Q: How can a nanobody grip a mostly helical surface where greasy side chains lie among acidic and basic ones? The target is an HPr domain-containing protein from Eubacteriales, possibly just one domain of it.

Target: MHKLKICFRQPEDITEFVDIVNQFEYDVDLKSGKNIVDAKSLLGVIAISKADGVELVIHSDECQELLDRLQSYARDRKIA

Starting nanobody: QVQLVESGGGLVQAGGSLRLSCAASGFTSDELLVRWYRQAPGKEREWVAAIFWIIGSTYYADSVKGRFTISRDNAKNTVYLQMNSLKPEDTAVYYCNVNEFRGGRLINDYWGQGTQVTVSA

Modelled complex:
């Protein structure tokens, strides 16, 4: 299980993120405090996307390709 | 069948206002991302504003923030771009774009024909 803090800066970040995550078979969640949504659900991701401290949770030990694809949404001091 | 019909373009003096409409029909999903783009002659097409249809979250390019407002009318399946305090640099063809999703997957990408906005000094 891998965790990554993420940030959505523009609407394409959200739609592209969901599209990327849907290309992988393992489960992926977004978490902000007590709120958890399925990262494969566009409406769920939109609903949580403006929250601070959004964290991606990947339920696989072998997820390097997904991590590589998601780098543009990571690596920011304010990544949610 | 999906149809996008843009309207509301025209000629206006600097400082004036226009409201563009994008009437959209035939979609089978409510997971829609609706965007306005614009393209001036000899320049690359530039994103202007966006709205997620159901949630209503809105986004704006820095160059139009505070002057333009994107909104929707669910009953008419129409998205509006209210353009205030127009400047000559806002002169462009404005395009409506709709991305339709189902189950989080992009299933359709539609573009309107564009509507001309001309802002005179």
């Amino acid at each position: 299980m891998h965790k990554l803090k993420i940030c959505f800066r523009q609407p394409e970040d959200i739609t592209e993120f969901v599209d990327i995550v849907n290309q992988f078979e393992y489960d992926v969640d977004l978490k902000s405090g007590k709120n958890i949504v399925d990262a494969k659900s566009l409406l769920g991701v939109i609903a949580i996307s403006k929250a601070d401290g959004v964290e991606l949770v990947i339920h696989s030990d072998e997820c390097q390709e997904l991590l590589d694809r998601l780098q543009s949404y990571a690596r920011d001091r304010k990544i949610a | 069948q999906v149809q996008l019909v843009e309207s509301g373009g025209g000629l206006v003096q600097a400082g004036g206002s226009l409201r563009l409409s994008c009437a959209a029909s035939g979609f089978t999903s409510d997971e829609l991302l609706v965007r306005w783009y614009r393209q001036a002659p000899g320049k690359e097409r530039e994103w202007v504003a966006a709205i997620f249809w159901i949630i209503g979250s809105t986004y704006y390019a820095d160059s139009v923030k505070g002057r333009f407002t994107i909104s929707r009318d669910n009953a008419k399946n129409t998205v509006y771009l209210q353009m205030n305090s127009l400047k000559p640099e806002d002169t462009a063809v404005y395009y409506c774009n709709v991305n339709e999703f189902r189950g989080g997957r992009l299933i359709n990408d539609y573009w309107g024909q564009g509507t001309q906005v001309t802002v005179s000094a």

A: It has to cover the nonpolar patches without burying a charge that lacks a partner. Every structure and binding outcome here is computed, not measured. Numbering is sequential along each chain, with no antibody scheme. Each mutant is compared with its parent, the best design so far.

Q: In the binder, CDR1's L33 rests on target P11, CDR2's S57 grazes target I46, and CDR3's F101 lies against target T15 and L42. Does L33V+S57I+F101H leave affinity intact?

A: No, predicted affinity drops, and the parent stays. No reliable pose emerges. Smaller valine or more polar histidine may weaken nonpolar contact, but the changes can't be separated.

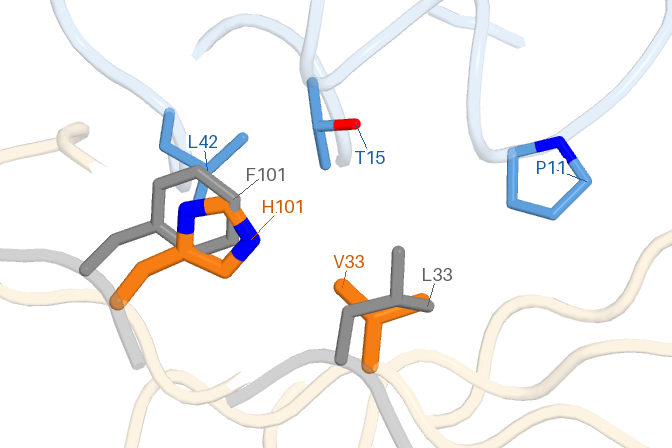
F101H and L33V near target P11, T15 and L42, with old side chains gray, new ones orange and target residues blue. The close-ups each come from a single predicted structure, whose polar contacts are dashed; the text counts only contacts that most of the models share.

Q: CDR3's G104 skims target V18, N22, K40 and L42, while S57 just reaches target I46. Is binding impaired by S57D+G104Y?

A: Yes, it's predicted to be impaired, so neither is kept. The placement is uncertain. A charge beside isoleucine could be costly, as could a large ring in place of glycine.

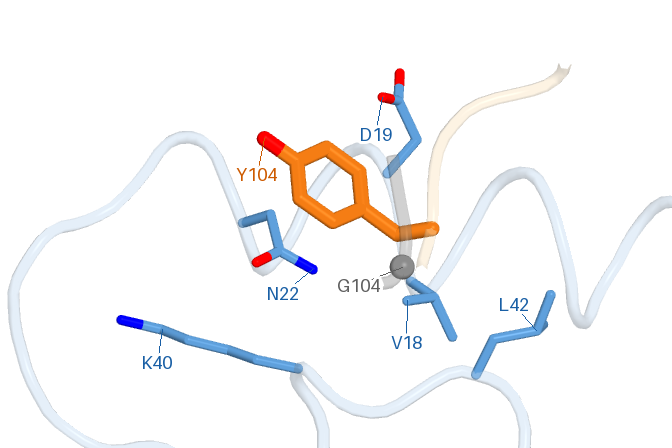
G104Y near target V18, D19, N22, K40 and L42.

Q: Might S57M alone, replacing that serine at the edge of target I46, be expected to bind more poorly?

A: No; it should bind better, and it becomes the parent. M57 lies against target I46 and K50, probably because its long, flexible side chain covers nonpolar surface that serine can't. Binder E31 and I54 gain contact with target L42 and L43 respectively, while binder A50 leaves target P11.

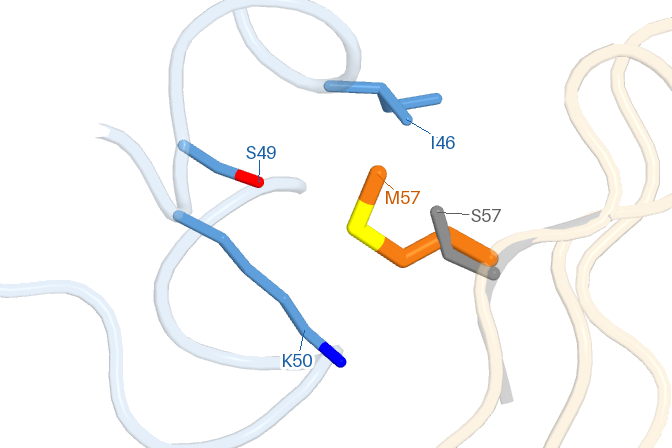
S57M with target I46, S49 and K50.

Q: Besides M57's contacts, CDR2's Y59 covers target Q10, P11 and K50, and F101 meets target T15 and L42. Does affinity survive M57D+Y59V+F101S?

A: No, computed affinity falls, and the parent stands. D57 forms a salt bridge with target K50 but gives up I46. V59 keeps only target P11, and S101 hardly reaches target L42. The ion pair apparently can't repay the combined loss of packing.

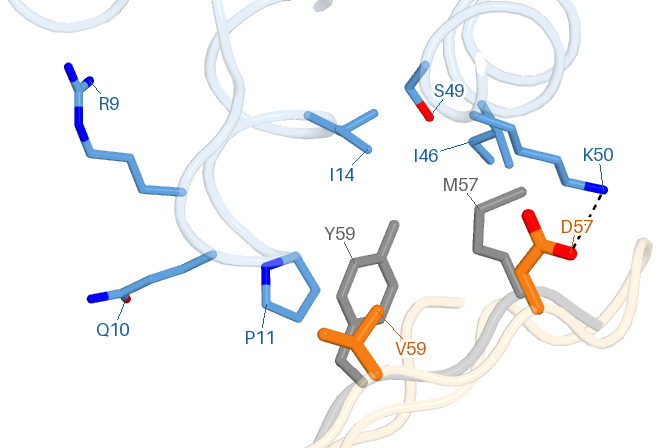
Y59V and M57D with target Q10, P11, I46 and K50.

Q: G104 now sits loosely by target V18, D19 and L42. Is binding impaired by G104N?

A: Yes, severely in the prediction, and it isn't adopted. There is no dependable pose to explain why. In this parent, the loop may need glycine's small size or backbone freedom.

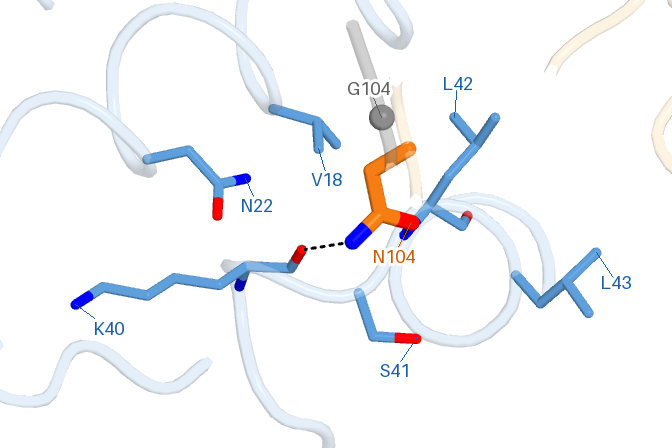
G104N near target N22, K40, S41 and L42.

Q: CDR1's E31 leans on target L42. Might the E31D mutant bind more poorly?

A: Yes, poorer binding is expected, so E31 stays. The pose is unresolved. Aspartate keeps the charge but is a carbon shorter, which may leave too little chain to lay against leucine.

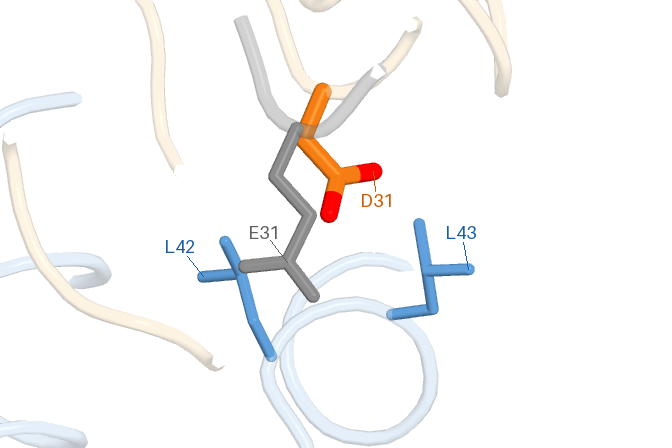
E31D near target L42 and L43.

Q: CDR3's L106 has no steady target contact, and G104 still skims target V18, D19 and L42. Does G104N+L106R leave affinity intact?

A: No, predicted affinity drops sharply, and the parent remains. Again the complex can't be placed reliably. Arginine evidently doesn't offset the asparagine in this setting.

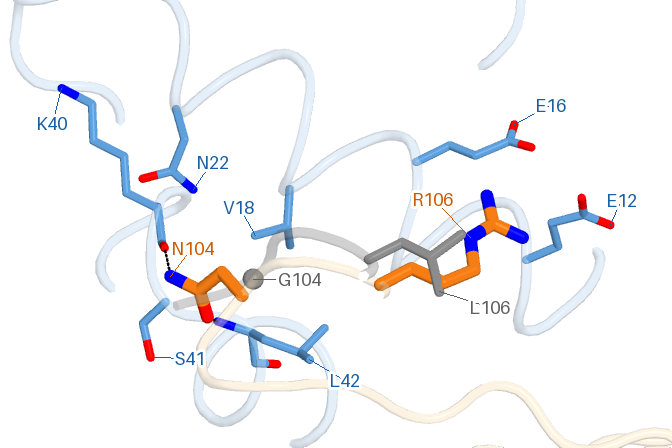
G104N and L106R near target E12, E16, N22, K40 and L42.

Q: CDR3's N99 also lacks a steady partner on the target. Is binding impaired by N99K?

A: Yes, the model has it impaired, and N99 stays in the parent. K99 does form a salt bridge with target E12, while binder A50 regains target P11 and Y59 loses target Q10. The contacts don't clearly explain the decline, though an ion pair must repay the cost of shedding water.

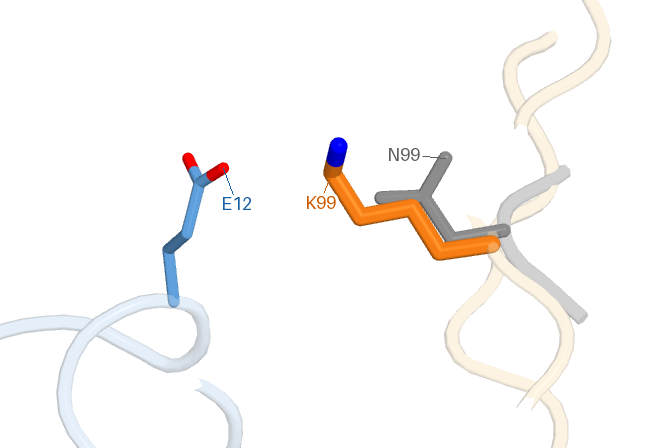
N99K with target E12.

Q: In CDR2, F52 spans target P11, I14, T15 and I46, and T58 makes a backbone hydrogen bond to target K50. CDR3's R105 brushes target D19. Might F52L+T58S+R105Y bind more poorly?

A: Yes, much poorer binding is expected, and none is kept. No trustworthy pose results. Losing the broad ring over that nonpolar patch is a plausible cause, but it isn't isolated.

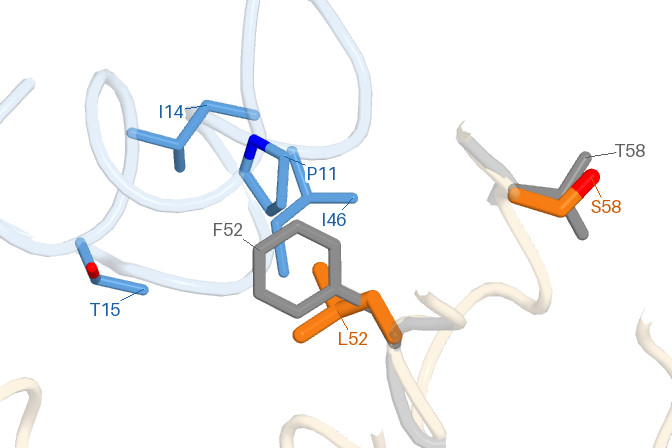
F52L and T58S, overlaid on the parent's pose, near target P11, I14, T15 and I46.

Q: Does L33M, replacing the leucine on target P11, leave affinity intact?

A: No, modelled affinity declines, so leucine stays. M33 reaches target P11 and T15, and binder Y59 gains a hydrogen bond to target S49. However, Y59 loses target Q10 and binder E31 loses target L42. Leucine's branched shape may seat the neighbouring loops better.

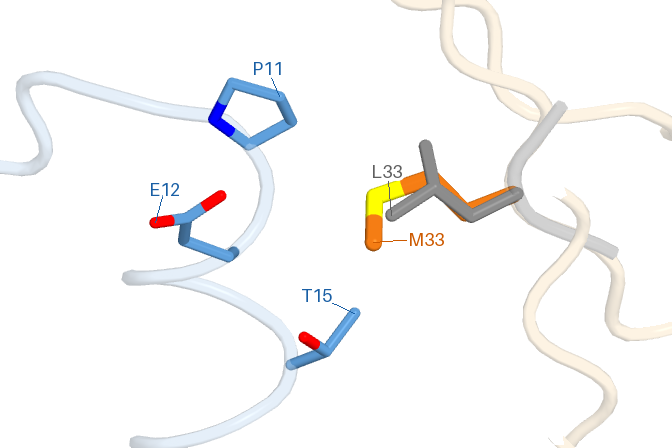
L33M with target P11, E12 and T15.

Q: L33 and F52 share target P11, F52 also covers I14, T15 and I46, and R105 lightly meets target D19. Is binding impaired by L33A+F52M+R105Q?

A: Yes, it's predicted to suffer, and the parent is unchanged. The binding geometry is uncertain. Trimming both side chains around the proline could leave a gap, though R105Q may contribute too.

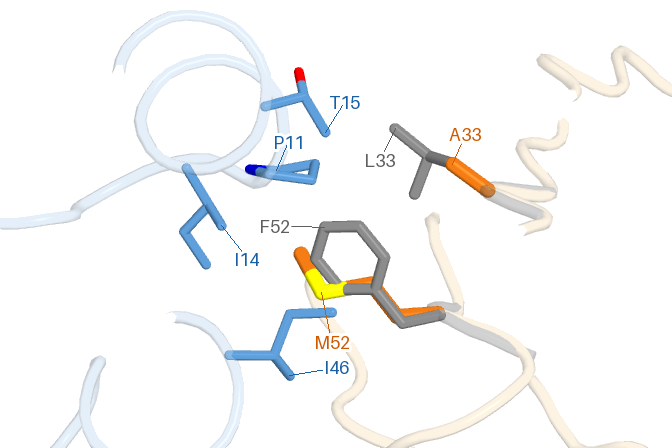
F52M and L33A, overlaid on the parent's pose, near target P11, I14, T15 and I46.

Q: CDR2's I54 nestles against target L43. Might I54H bind more poorly?

A: Yes, it should bind far more poorly, so I54 stays. No convincing pose appears. A flat, polar ring is probably a poor substitute for an aliphatic side chain against leucine.

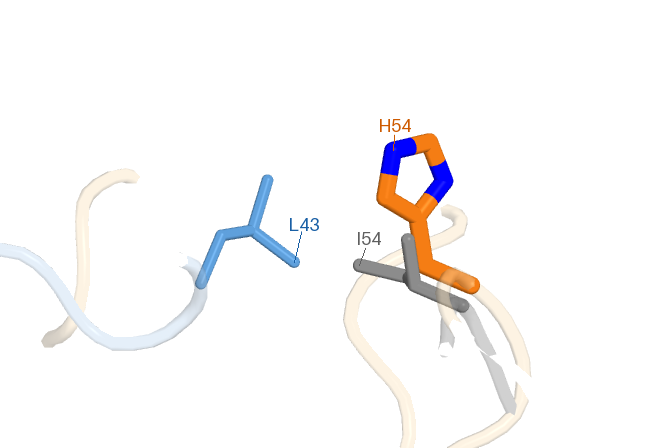
I54H near target L43.

Q: N99 still has no steady contact, and F101 lies on target T15 and L42. Does N99K+F101L leave affinity intact?

A: Predicted affinity actually increases, making this the new parent. K99 lies along target E12 and forms a salt bridge with it, and L101 rests on target T15. Binder L33 also gains T15, and framework W47 and CDR2's A50 meet target P11. Since N99K alone was unfavorable, F101L makes the difference alongside it, perhaps by letting the surfaces settle closer. F101L alone is untested.

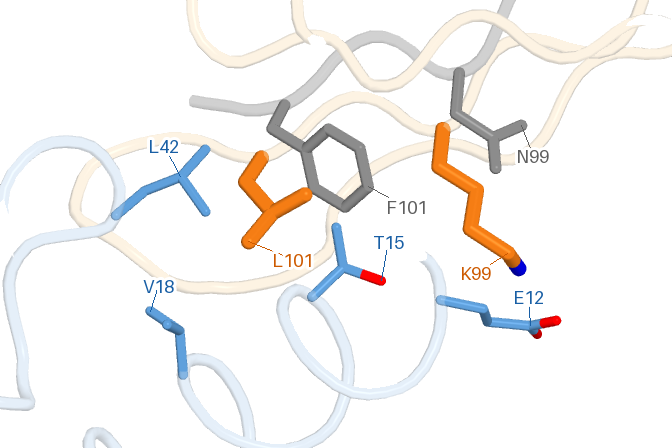
F101L and N99K with target E12, T15, V18 and L42.

Q: CDR1's D30 makes no lasting contact with the target. Is binding impaired by D30S?

A: No, it's predicted to be preserved, but without a clear gain the parent stays. S30 finds no partner either, though binder L33 picks up target E12. The position probably lies outside the interface.

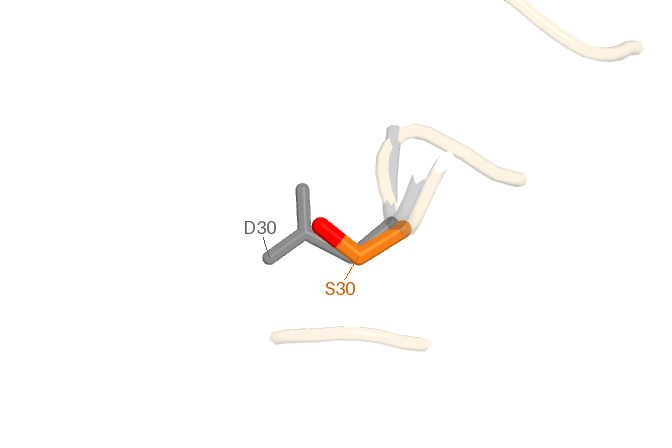
D30S, with no target residue close enough to draw.

Q: In CDR2, I54 now only grazes target L43 and I46, while I55 presses against both. Might I54W+I55V bind more poorly?

A: Yes, far poorer binding is expected, and both isoleucines stay. W54 meets target L42, while V55 hardly reaches L43 and I46. Binder E31 loses target L42, L33 loses target T15, and G104 loses its backbone hydrogen bond with target D19. A bulky ring beside a shortened neighbour may shift the whole fit.

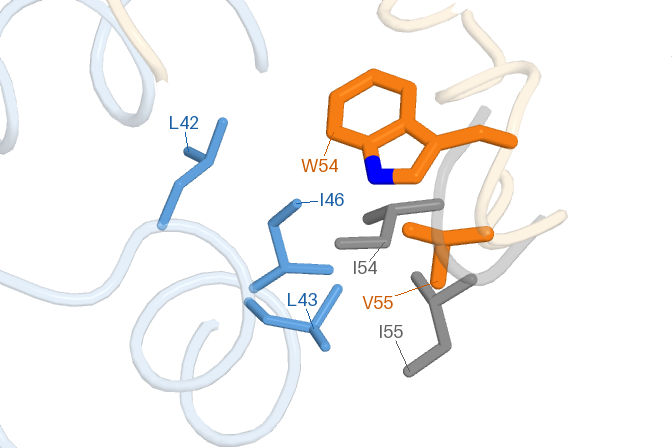
I54W and I55V with target L42, L43 and I46.

Q: L33 now touches both target P11 and T15. Does L33N leave affinity intact?

A: No, computed affinity plunges, and L33 is retained. N33 scarcely meets target P11, binder W47 and A50 lose that proline, and F52 loses target I14. CDR3 gains some contacts, but a polar amide seems to loosen the nonpolar cluster.

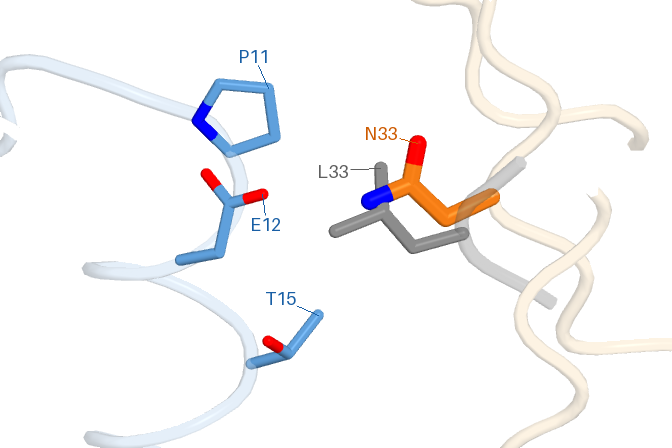
L33N with target P11, E12 and T15.

Q: In this parent, L106 lies against target D19 and makes a backbone hydrogen bond to it. Is binding impaired by L106R?

A: No, predicted binding is about the same, so the parent stays. R106 keeps that bond and stretches across target T15, E16 and D19, while binder G104 loses its hydrogen bond to target N22. Gains and losses may cancel.

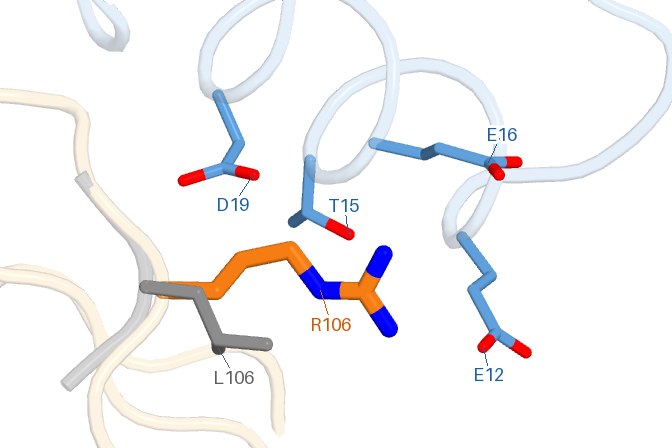
L106R with target E12, T15, E16 and D19.

Q: Y59 covers target P11 and K50, and G104's backbone hydrogen-bonds to target D19 and N22. Might Y59R+G104L bind more poorly?

A: Yes, it's expected to bind much worse, and neither is kept. No pose is well supported. Arginine may be repelled by target K50, or leucine may disturb the loop's backbone bonds.

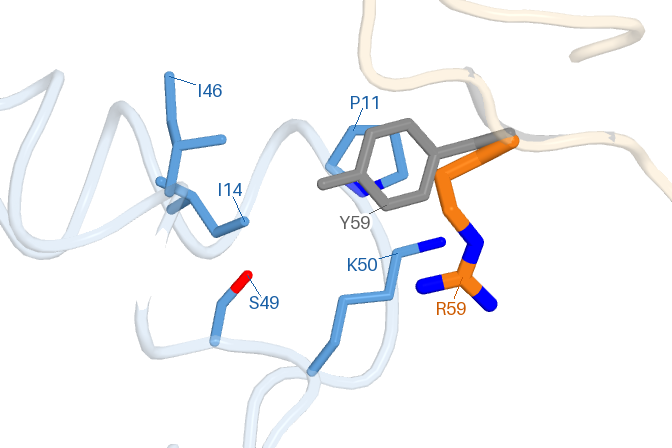
Y59R, overlaid on the parent's pose, near target P11, I14, S49 and K50.

Q: CDR1's R35 lies against target E12 in a salt bridge. G104 bonds to target D19 and N22, and L106 touches and bonds to D19. Does R35I+G104N+L106R leave affinity intact?

A: Affinity actually rises in the prediction, and all are carried forward. I35 touches target E12 without the salt bridge. N104 trades glycine's bonds for contact with target K40 and S41 and a hydrogen bond to the backbone of L42. R106 covers target T15 and D19, keeping the backbone bond. G104N+L106R fared badly before, so R35I, the inherited K99 and L101, or their combination probably makes room for it. Perhaps R35 and K99 crowd like charges around target E12, but no mutant isolates that.

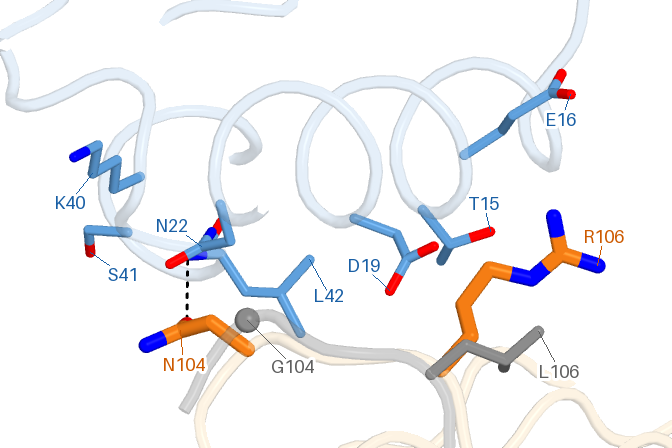
G104N and L106R with target T15, D19, K40, S41 and L42.

Q: Which design is best overall?

A: That last one, carrying R35I+S57M+N99K+F101L+G104N+L106R. It is predicted to bind far better than the start, with a confidently modelled interface.

Final nanobody: QVQLVESGGGLVQAGGSLRLSCAASGFTSDELLVIWYRQAPGKEREWVAAIFWIIGMTYYADSVKGRFTISRDNAKNTVYLQMNSLKPEDTAVYYCNVKELRGNRRINDYWGQGTQVTVSA

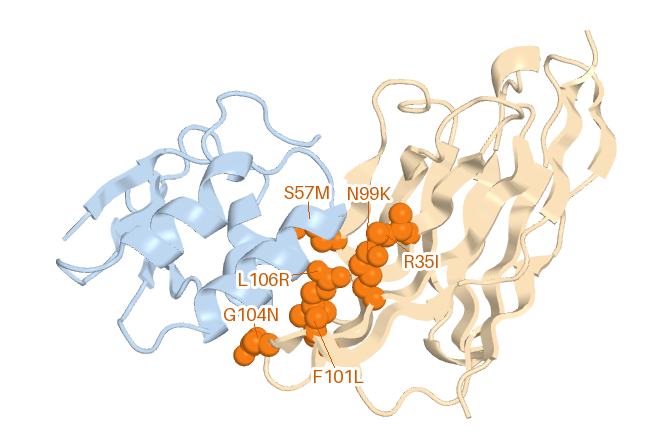
The final complex, target pale blue and binder pale orange, with side chains that differ from the start as orange spheres.

Q: So what does this target want from a binder?

A: The predictions favor close nonpolar cover for target P11, I14, T15, L42, L43 and I46. In the binder, that means leucine at 33, isoleucines at 54 and 55, and methionine at 57 reaching toward target K50. Aromatic F52 and Y59 look central, though they were only changed alongside other positions. W47 and A50 help enclose the proline, and E31 is preferred to aspartate beside target L42.

Around that core, the models favor polar partners in combination: K99 near target E12 when accompanied by L101, with framework Y37 hydrogen-bonding to E12, and R105 and R106 at target D19. N104 is favored only in the final setting, with I35. Position 30 appears tolerant.

The predictions argue against polar replacements at 33 or 54, against shrinking the nonpolar core, and against assuming that an added salt bridge will improve binding.